# Shaping a minibinder against a CdiI C-terminal domain

The target is a CdiI C-terminal domain-containing protein from Actinomycetes, and the binder has 72 residues. All structures and binding outcomes here are computed predictions, not measurements.

Target sequence: MGDFQEEFHASLSFWSADDYRRSWRVAFSALADDPAATSCLVTSITDPATSNFIFCWPLYRSDETVFVQNSLIFLEELTCPFDPAVPWRSVLPRETVGEEGQPISEWTTNMTALRDFFSD

Starting design: RFHIYESSGNYPYMSAEDFKRLIKLLEDGDEEEALRLLRQLMSPQVKNSPSGEHLIRRLLGYAKRKLERLRQ

Structure prediction before any mutation:
Amino acid sequence: MGDFQEEFHASLSFWSADDYRRSWRVAFSALADDPAATSCLVTSITDPATSNFIFCWPLYRSDETVFVQNSLIFLEELTCPFDPAVPWRSVLPRETVGEEGQPISEWTTNMTALRDFFSD
Amino acid sequence: RFHIYESSGNYPYMSAEDFKRLIKLLEDGDEEEALRLLRQLMSPQVKNSPSGEHLIRRLLGYAKRKLERLRQ
Repeated sequence: MGDFQEEFHASLSFWSADDYRRSWRVAFSALADDPAATSCLVTSITDPATSNFIFCWPLYRSDETVFVQNSLIFLEELTCPFDPAVPWRSVLPRETVGEEGQPISEWTTNMTALRDFFSD
Repeated sequence: RFHIYESSGNYPYMSAEDFKRLIKLLEDGDEEEALRLLRQLMSPQVKNSPSGEHLIRRLLGYAKRKLERLRQ
């Protein structure tokens, strides 16, 4: 995504590789529909009924700017049940400073770069 | 660049036993050991990743919240 490079391991016990790709396309569509959207790219998911957390890259849109983080969704702390079809509903609001004042690692990209990435 | 690696089973990076070890370390006040354990267990997600440290911090926070709930 733009000048951003990350490696991750994805579990294939619940979702196939095609399921991940399909989920990412849906997540981008949600991001594209609203200039203030929060979306996310699920990077690893296991059966939510027996899992503690899900790995994701939240996408925080502000007009044409998009901030990307590397995070988790802690399933037992959700106020609404996790829905794999709309995972961004479980993503917390953007934070830029972590515990003890450390900056949260985050990348800045834009809708043009993301659109190019997802048009392939 | 995105790389997808397969994992088997229902515990991709942390077993229930590993989580019990983490909670025990935090209960004993060994935060540095808890961080070391987290980095070891999550190495596939954090190696060569500039964002990996904040994942570790999020997991540590989750473990602390869970410990506090258990003490209730």

The binder's first strand lies along the target's N-terminal strand, with binder F2 against target F4, F8, W24, W57 and F117. Helix 2 touches target F55. Helix 3 covers target F53, L72 and F74, then forms salt bridges with target E76 and E77.

The starting design is the first lead, and each variant is built on the current lead and compared with it. All replacements are in the binder.

## 1. P12→R + R58→E + Y62→V

Loop residue P12 has no steady contact. In helix 3, R58 hydrogen-bonds to target S71, and both it and Y62 rest on target F74. Do these replacements compromise predicted recognition?

Yes, severely, and the lead stays. No reliable pose emerges. Reversing a charge and removing a ring near the target's acidic patch may both contribute.

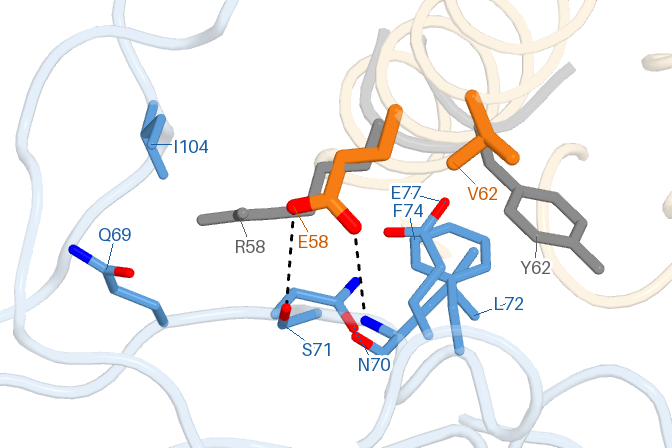
R58→E + Y62→V near target S71, L72, F74 and E77, with old side chains gray, new ones orange and target residues blue. Only one of the repeated predictions is pictured each time, with dashes for its possible hydrogen bonds; a bond that most other predictions lack is treated as absent in the text.

## 2. Y5→S + Q45→M + L59→M + K64→I

Y5 leans on target H9, Q45 bonds to that residue's backbone, and L59 meets target F53, L72 and F74. K64 has no steady partner. Is this variant predicted to bind more tightly than the current lead?

No, binding is essentially unchanged, and it is set aside. S5 only grazes the target, and M45 loses the hydrogen bond. M59 keeps leucine's partners, suggesting that another flexible hydrophobic chain fits there.

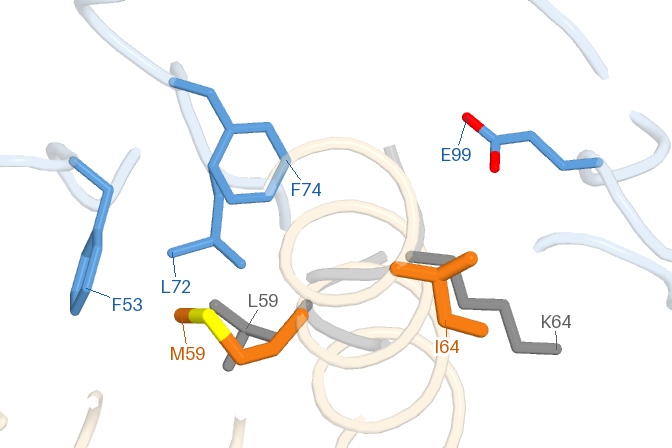
L59→M + K64→I with target F53, L72, F74 and E99.

## 3. Y5→F + R57→M

Strand residue Y5 touches target H9, while R57 in helix 3 just brushes target Q102. Does this pair reduce the binder's predicted affinity?

No, it leaves it about as is, so the lead stands. F5 makes only light contact, and M57 settles against target E100 and Q102. Neither original side chain seems essential.

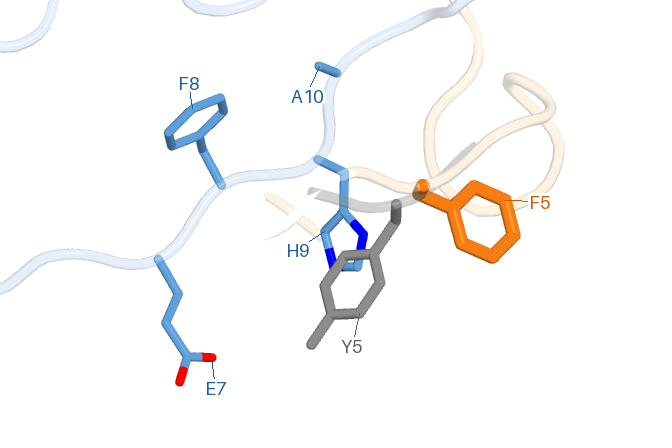
Y5→F beside target E7, F8, H9 and A10.

## 4. R1→Y + Y5→R

R1 skims the target's N-terminal strand, and Y5 rests on target H9. Is modelled recognition compromised?

No, it is essentially unaffected, and the lead is unchanged. Y1 makes a backbone hydrogen bond to target D3, and R5 forms a salt bridge with target E7. That bridge brings no evident gain, perhaps because water competes for exposed charges.

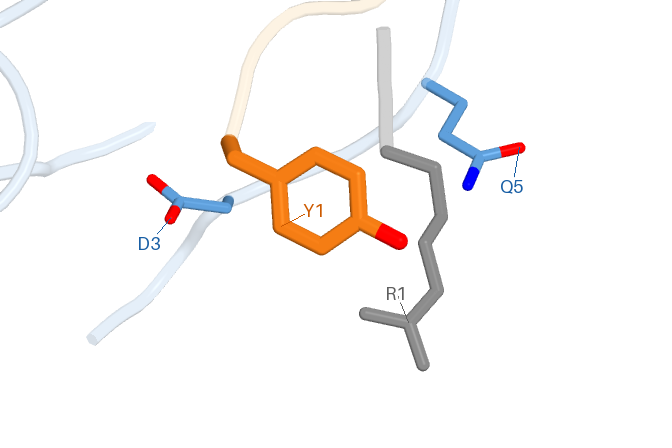
R1→Y near target D3 and Q5, with the earlier binder overlaid on the new pose.

## 5. Y13→W + R65→P + K66→R

Loop residue Y13 bonds to the backbone of target H9 and touches target S44 and F55. R65 and K66 pair with target E77 and E76, respectively. Is tighter binding expected?

No, predicted binding is far weaker, and the variant is dropped. The model finds no dependable pose. Proline is a plausible culprit, since it removes a salt bridge and tends to disrupt helices, but the bulkier W13 could also interfere.

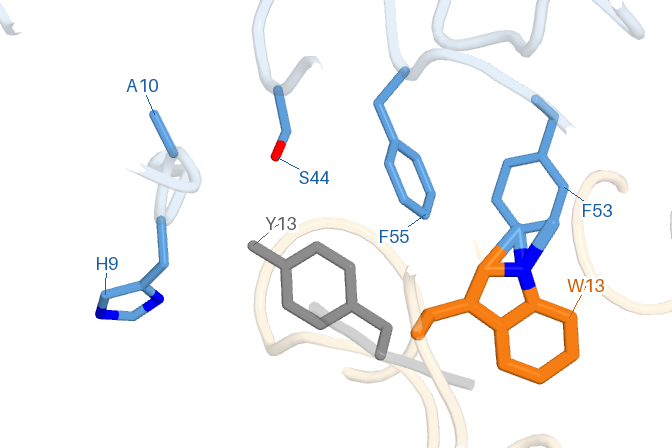
Y13→W with target H9, A10, S44, F53 and F55.

## 6. F2→L + R65→E

F2 sits in the target's aromatic cluster around W24, and R65 pairs with target E77. Do the replacements lower computed affinity?

Yes, they lower it, so the lead remains. The pose is too uncertain to assign contacts. Leucine preserves hydrophobic character, whereas E65 would put like charges together, making it the likelier cause.

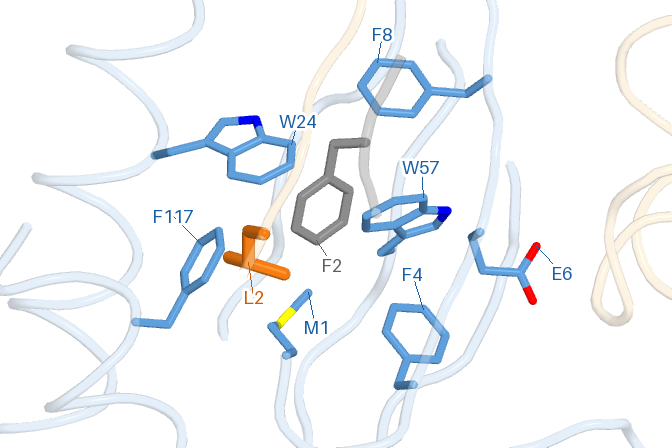
F2→L, overlaid on the earlier design's pose, among target F4, F8, W24, W57 and F117.

## 7. F2→V + Q45→H + R57→Y + K66→V

F2 occupies the aromatic cluster, and Q45 contacts target F8, H9 and F55. R57 grazes target Q102, and K66 pairs with target E76. Does predicted recognition suffer?

No, it is about the same, and the lead is retained. V2 touches only target F4, H45 keeps target F55, and V66 loses the salt bridge. Y57 meets target E100 and Q102, while binder K64 gains a bridge to E100. These gains may offset the losses.

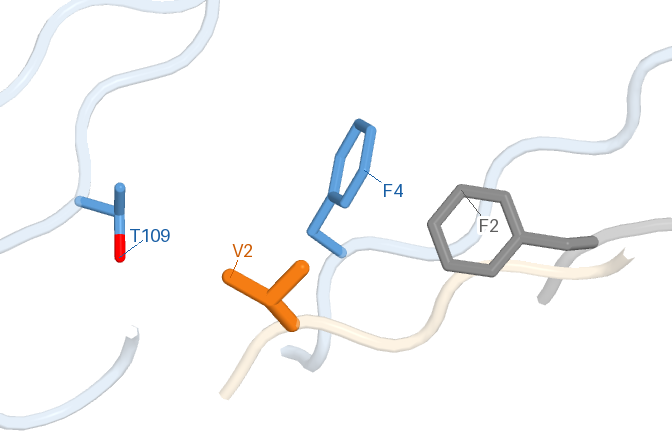
F2→V near target F4 and T109, with the earlier binder overlaid on the new pose.

## 8. Y5→V + L55→N

Y5 lies on target H9, and L55 in helix 3 touches target F55, N70, S71 and L72. Does this variant bind more tightly in the model?

No, binding is much the same, and it is not kept. V5 pairs backbone to backbone with target F8. N55 gives up target F55 but hydrogen-bonds to target N70, so this site appears to accept polar chemistry.

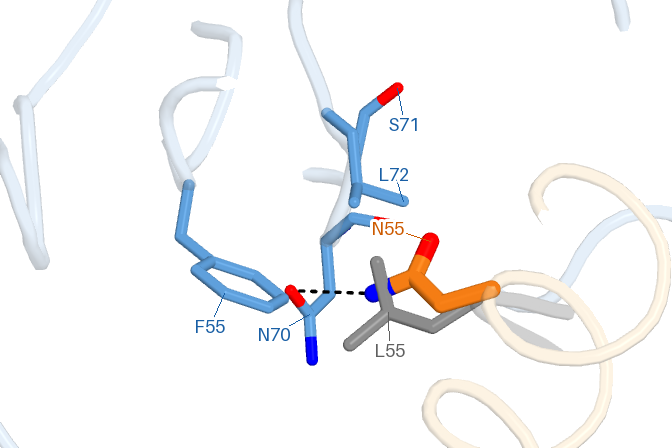
L55→N with target F55, N70, S71 and L72.

## 9. R1→S + P12→N

R1 only skims the target's N-terminal strand, and P12 has no steady partner. Does the pair reduce predicted affinity?

No, it raises it, and this variant becomes the current lead. S1 pairs with the backbone of target F4 and E6, and binder H3 also gains strand pairing. N12 hydrogen-bonds to target S44 and to the backbone of target S44, N52 and F53. Unlike proline, asparagine can donate hydrogen bonds from both backbone and side chain, which may anchor the loop. Either replacement could drive the gain.

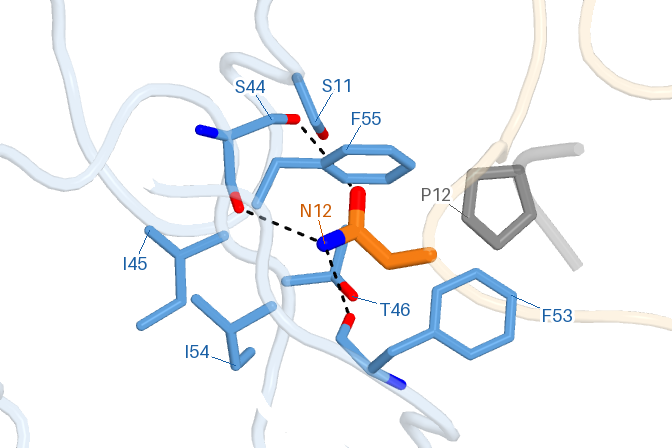
P12→N near target S44, T46, F53 and F55, with the earlier binder overlaid on the new pose.

## 10. S7→A + R65→N

S7, just beyond the strand, pairs with the backbone of target A10. R65 now bridges target E77 and E99. Is predicted recognition compromised?

Yes, greatly, so the lead holds. A7 keeps the backbone bond and touches target H9, but N65 has no steady contact. The lost salt bridges are the more obvious explanation, although serine's hydroxyl may also matter.

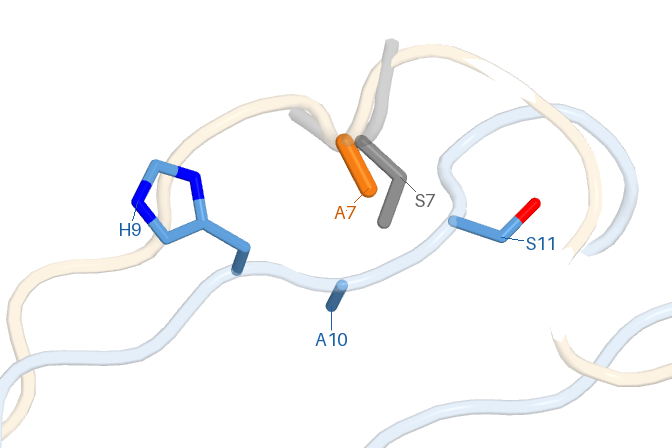
S7→A beside target H9, A10 and S11.

## 11. N12→D + M42→K + R58→F + R69→N

N12 ties the loop to target S44, N52 and F53, and M42 in helix 2 covers target F53 and F55. R58 bonds to target Q69, N70 and S71, while R69 bridges target E76 and E77. Is binding predicted to tighten?

No, it is far weaker, and the variant is discarded. D12, K42 and N69 all lack steady contacts. F58 lies against target S71, F74 and I104 without arginine's hydrogen bonds. Charges at a hydrogen-bonding site and a hydrophobic patch may be costly, but so many losses prevent assigning blame.

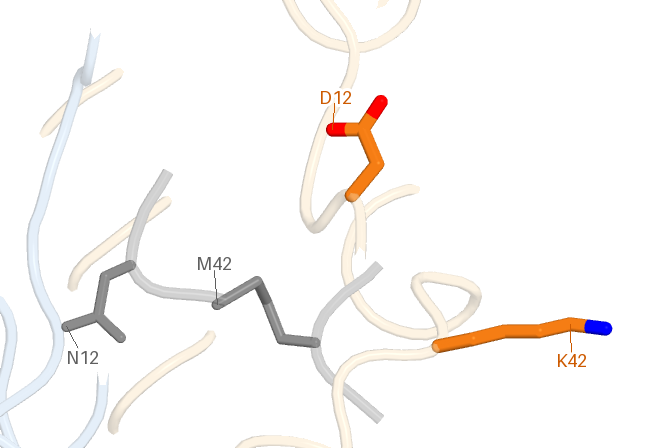
N12→D + M42→K, with the earlier binder overlaid on the new pose and no target residues drawn.

## 12. I4→V + S7→G + L59→Y + R65→I

I4 nestles against target F8, A17, Y20 and W24, and S7 pairs with target A10. L59 touches target F53 and L72, and R65 bridges target E77 and E99. Does modelled affinity fall?

Yes, sharply, and the lead stays. V4 contacts target L12 instead, and G7 loses the backbone bond, hinting that the strand has shifted. Y59 adds contact with target F74, but I65 cannot form salt bridges. Both ends of the interface seem weakened.

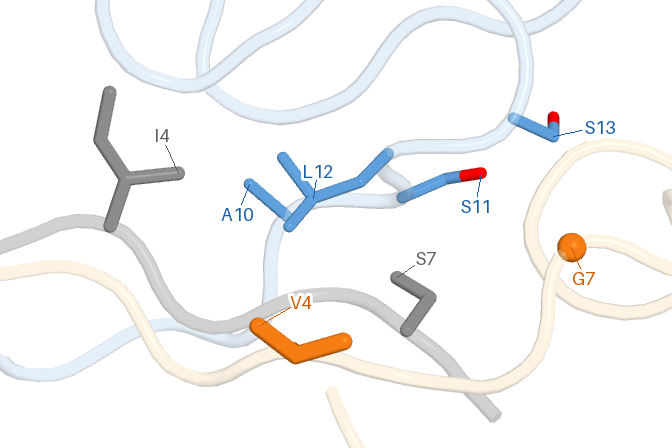
I4→V + S7→G near target A10, S11, L12 and S13, with the earlier binder overlaid on the new pose.

## 13. E6→R + R69→Q

Binder E6 rests on target L12, and R69 pairs with target E76 and E77. Do these replacements compromise computed recognition?

Yes, they do, and neither is kept. R6 still touches target L12, while Q69 loses steady contact and the binder's strand sheds some aromatic packing. Positive charge at the end of helix 3 probably matters, and arginine at position 6 does not make up for it.

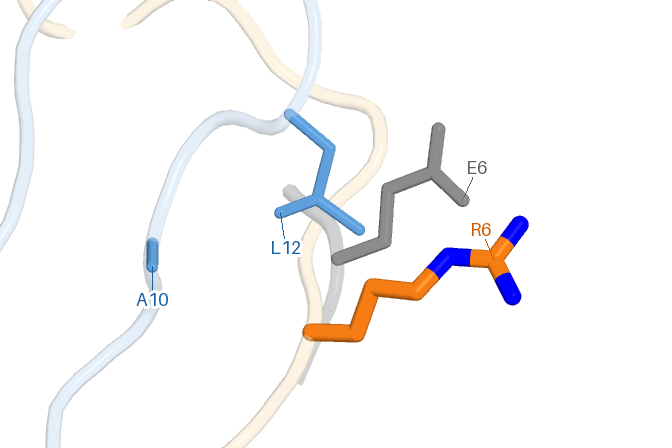
E6→R with target A10 and L12.

## 14. Y5→H + S7→P + Q45→N

Y5 and S7 pair with the target's strand at F8 and A10. Q45 bonds to the backbone of target H9 and touches target F55. Is this variant expected to bind more tightly?

No, predicted binding is weaker, and the lead stands. H5 and N45 preserve the old contacts. P7 touches target H9, A10 and S11 but loses the backbone bond, and binder S1 also comes unpaired. Proline's lack of a backbone NH may loosen the strand pairing.

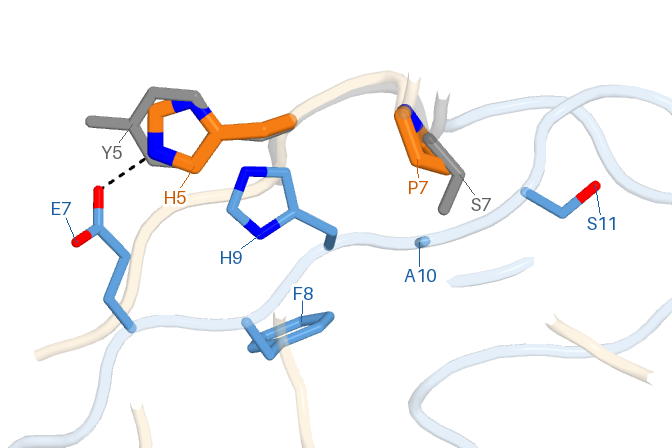
Y5→H + S7→P along target E7, F8, H9, A10 and S11.

## 15. S1→A + P44→D

S1 pairs with the backbone of target F4 and E6, while P44 in helix 2 makes a backbone hydrogen bond to target H9. Is predicted affinity reduced?

Yes, it is, so the variant is set aside. Both new residues keep those bonds, leaving no clear local explanation. Elsewhere, binder F2 and I4 lose some contact with the target's aromatic cluster.

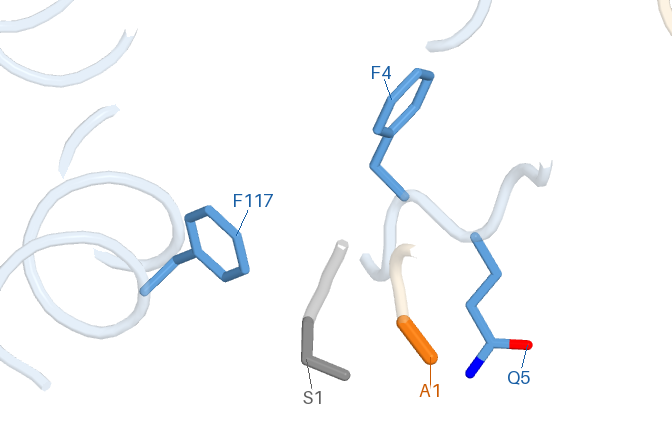
S1→A near target F4, Q5 and F117.

## 16. E6→P + Y13→V + L55→K

Binder E6 touches target L12, Y13 touches target N52, and L55 lies against target F55, N70, S71 and L72. Is modelled recognition compromised?

No, it improves, and this becomes the current lead. P6 keeps its contact, and V13 only brushes the target. K55 retains leucine's partners and adds a hydrogen bond to target N70, while binder R57 gains a bridge to target E100. Lysine's long stem and charged tip may suit this mixed surface, and losing a glutamate may help against an acidic target. The individual contributions remain unresolved.

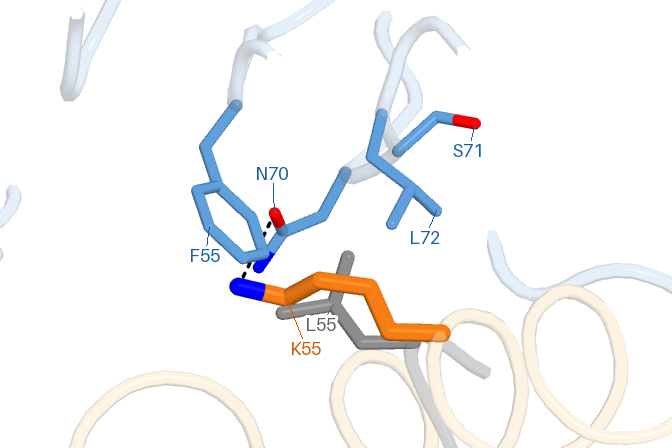
L55→K with target F55, N70, S71 and L72.

## 17. S7→A + R58→Q + L59→Y + R69→E

S7 pairs with target A10, R58 bonds to target S71 and L72, and L59 covers target F53 and L72. R69 bridges target E76 and E77. Does the model predict tighter binding?

No, binding is far weaker, and the lead remains. A7 keeps its backbone bond, Q58 loses the bond to target S71, and Y59 trades target L72 for F74. E69 has no steady contact, and repulsion from the target's glutamates is a likely contributor.

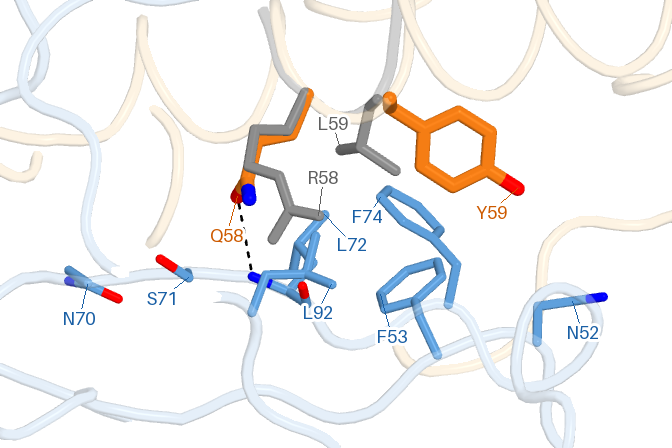
R58→Q + L59→Y among target F53, S71, L72 and F74.

## 18. F2→V + I4→M + E31→N + R57→N

F2 and I4 share the aromatic cluster around target F8 and W24. E31 in helix 2 lies near the like-charged target E100, with which R57 forms a salt bridge. Do these replacements reduce predicted affinity?

No, they raise it, and the variant becomes the lead. V2 keeps most of phenylalanine's partners, while M4 reaches target F8, A10, A17 and Y20. N31 removes the like-charge pairing, and N57 hydrogen-bonds to target Q102. A better strand fit and less repulsion are both plausible reasons.

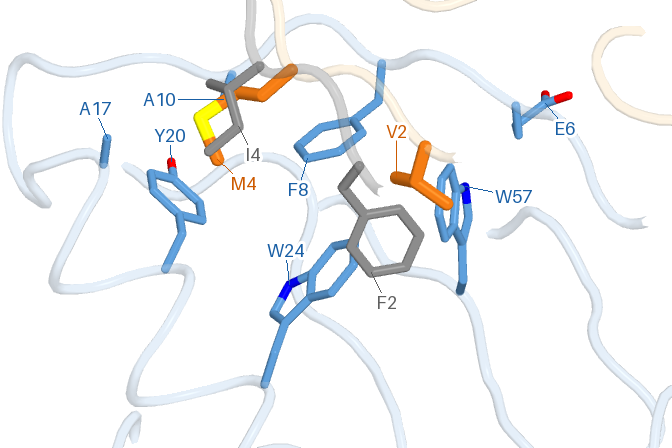
F2→V + I4→M among target F8, A10, A17, Y20, W24 and W57.

## The resulting design

The best design overall is variant 18, which also carries the replacements from variants 9 and 16. It has a confidently modelled interface and is predicted to bind far better than the starting design.

Final design: SVHMYPSSGNYNVMSAEDFKRLIKLLEDGDNEEALRLLRQLMSPQVKNSPSGEHKINRLLGYAKRKLERLRQ

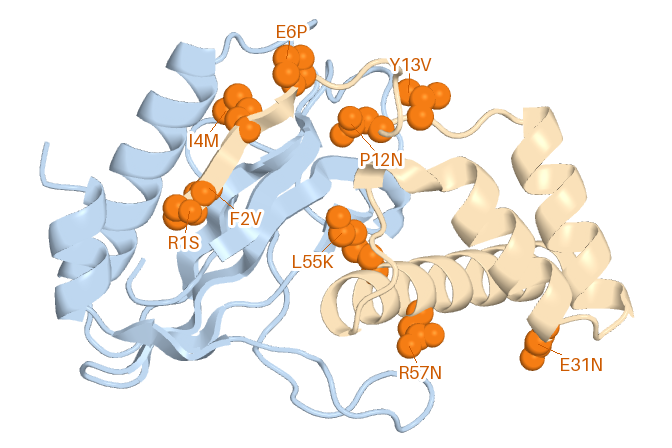
The whole final complex, with the target pale blue, the binder pale orange and side chains that differ from the start as orange spheres.

## What this target wants

The predictions favor a binder strand that pairs with target F4 through A10, with hydrophobic side chains at binder positions 2 and 4 facing the aromatic cluster. Position 2 need not be aromatic, and position 5 tolerates varied chemistry. They also favor asparagine at binder position 12, bonding around target S44 and F53, and hydrophobic residues such as M42 and L59 over target F53, F55 and L72.

Along helix 3, the favored pattern is K55 reaching target N70, R58 bonding to target S71 and L72, and Y62 covering target F74. Binder R65 and R69 supply positive charge opposite target E76, E77 and E99.

The predictions argue against acidic residues facing that patch, proline within helix 3, and aspartate at binder position 12 combined with lysine at 42. Every variant replacing binder S7, R58, R65 or R69 has weaker predicted binding, so these are worth preserving. Because replacements always come in groups, each single-position preference remains an inference.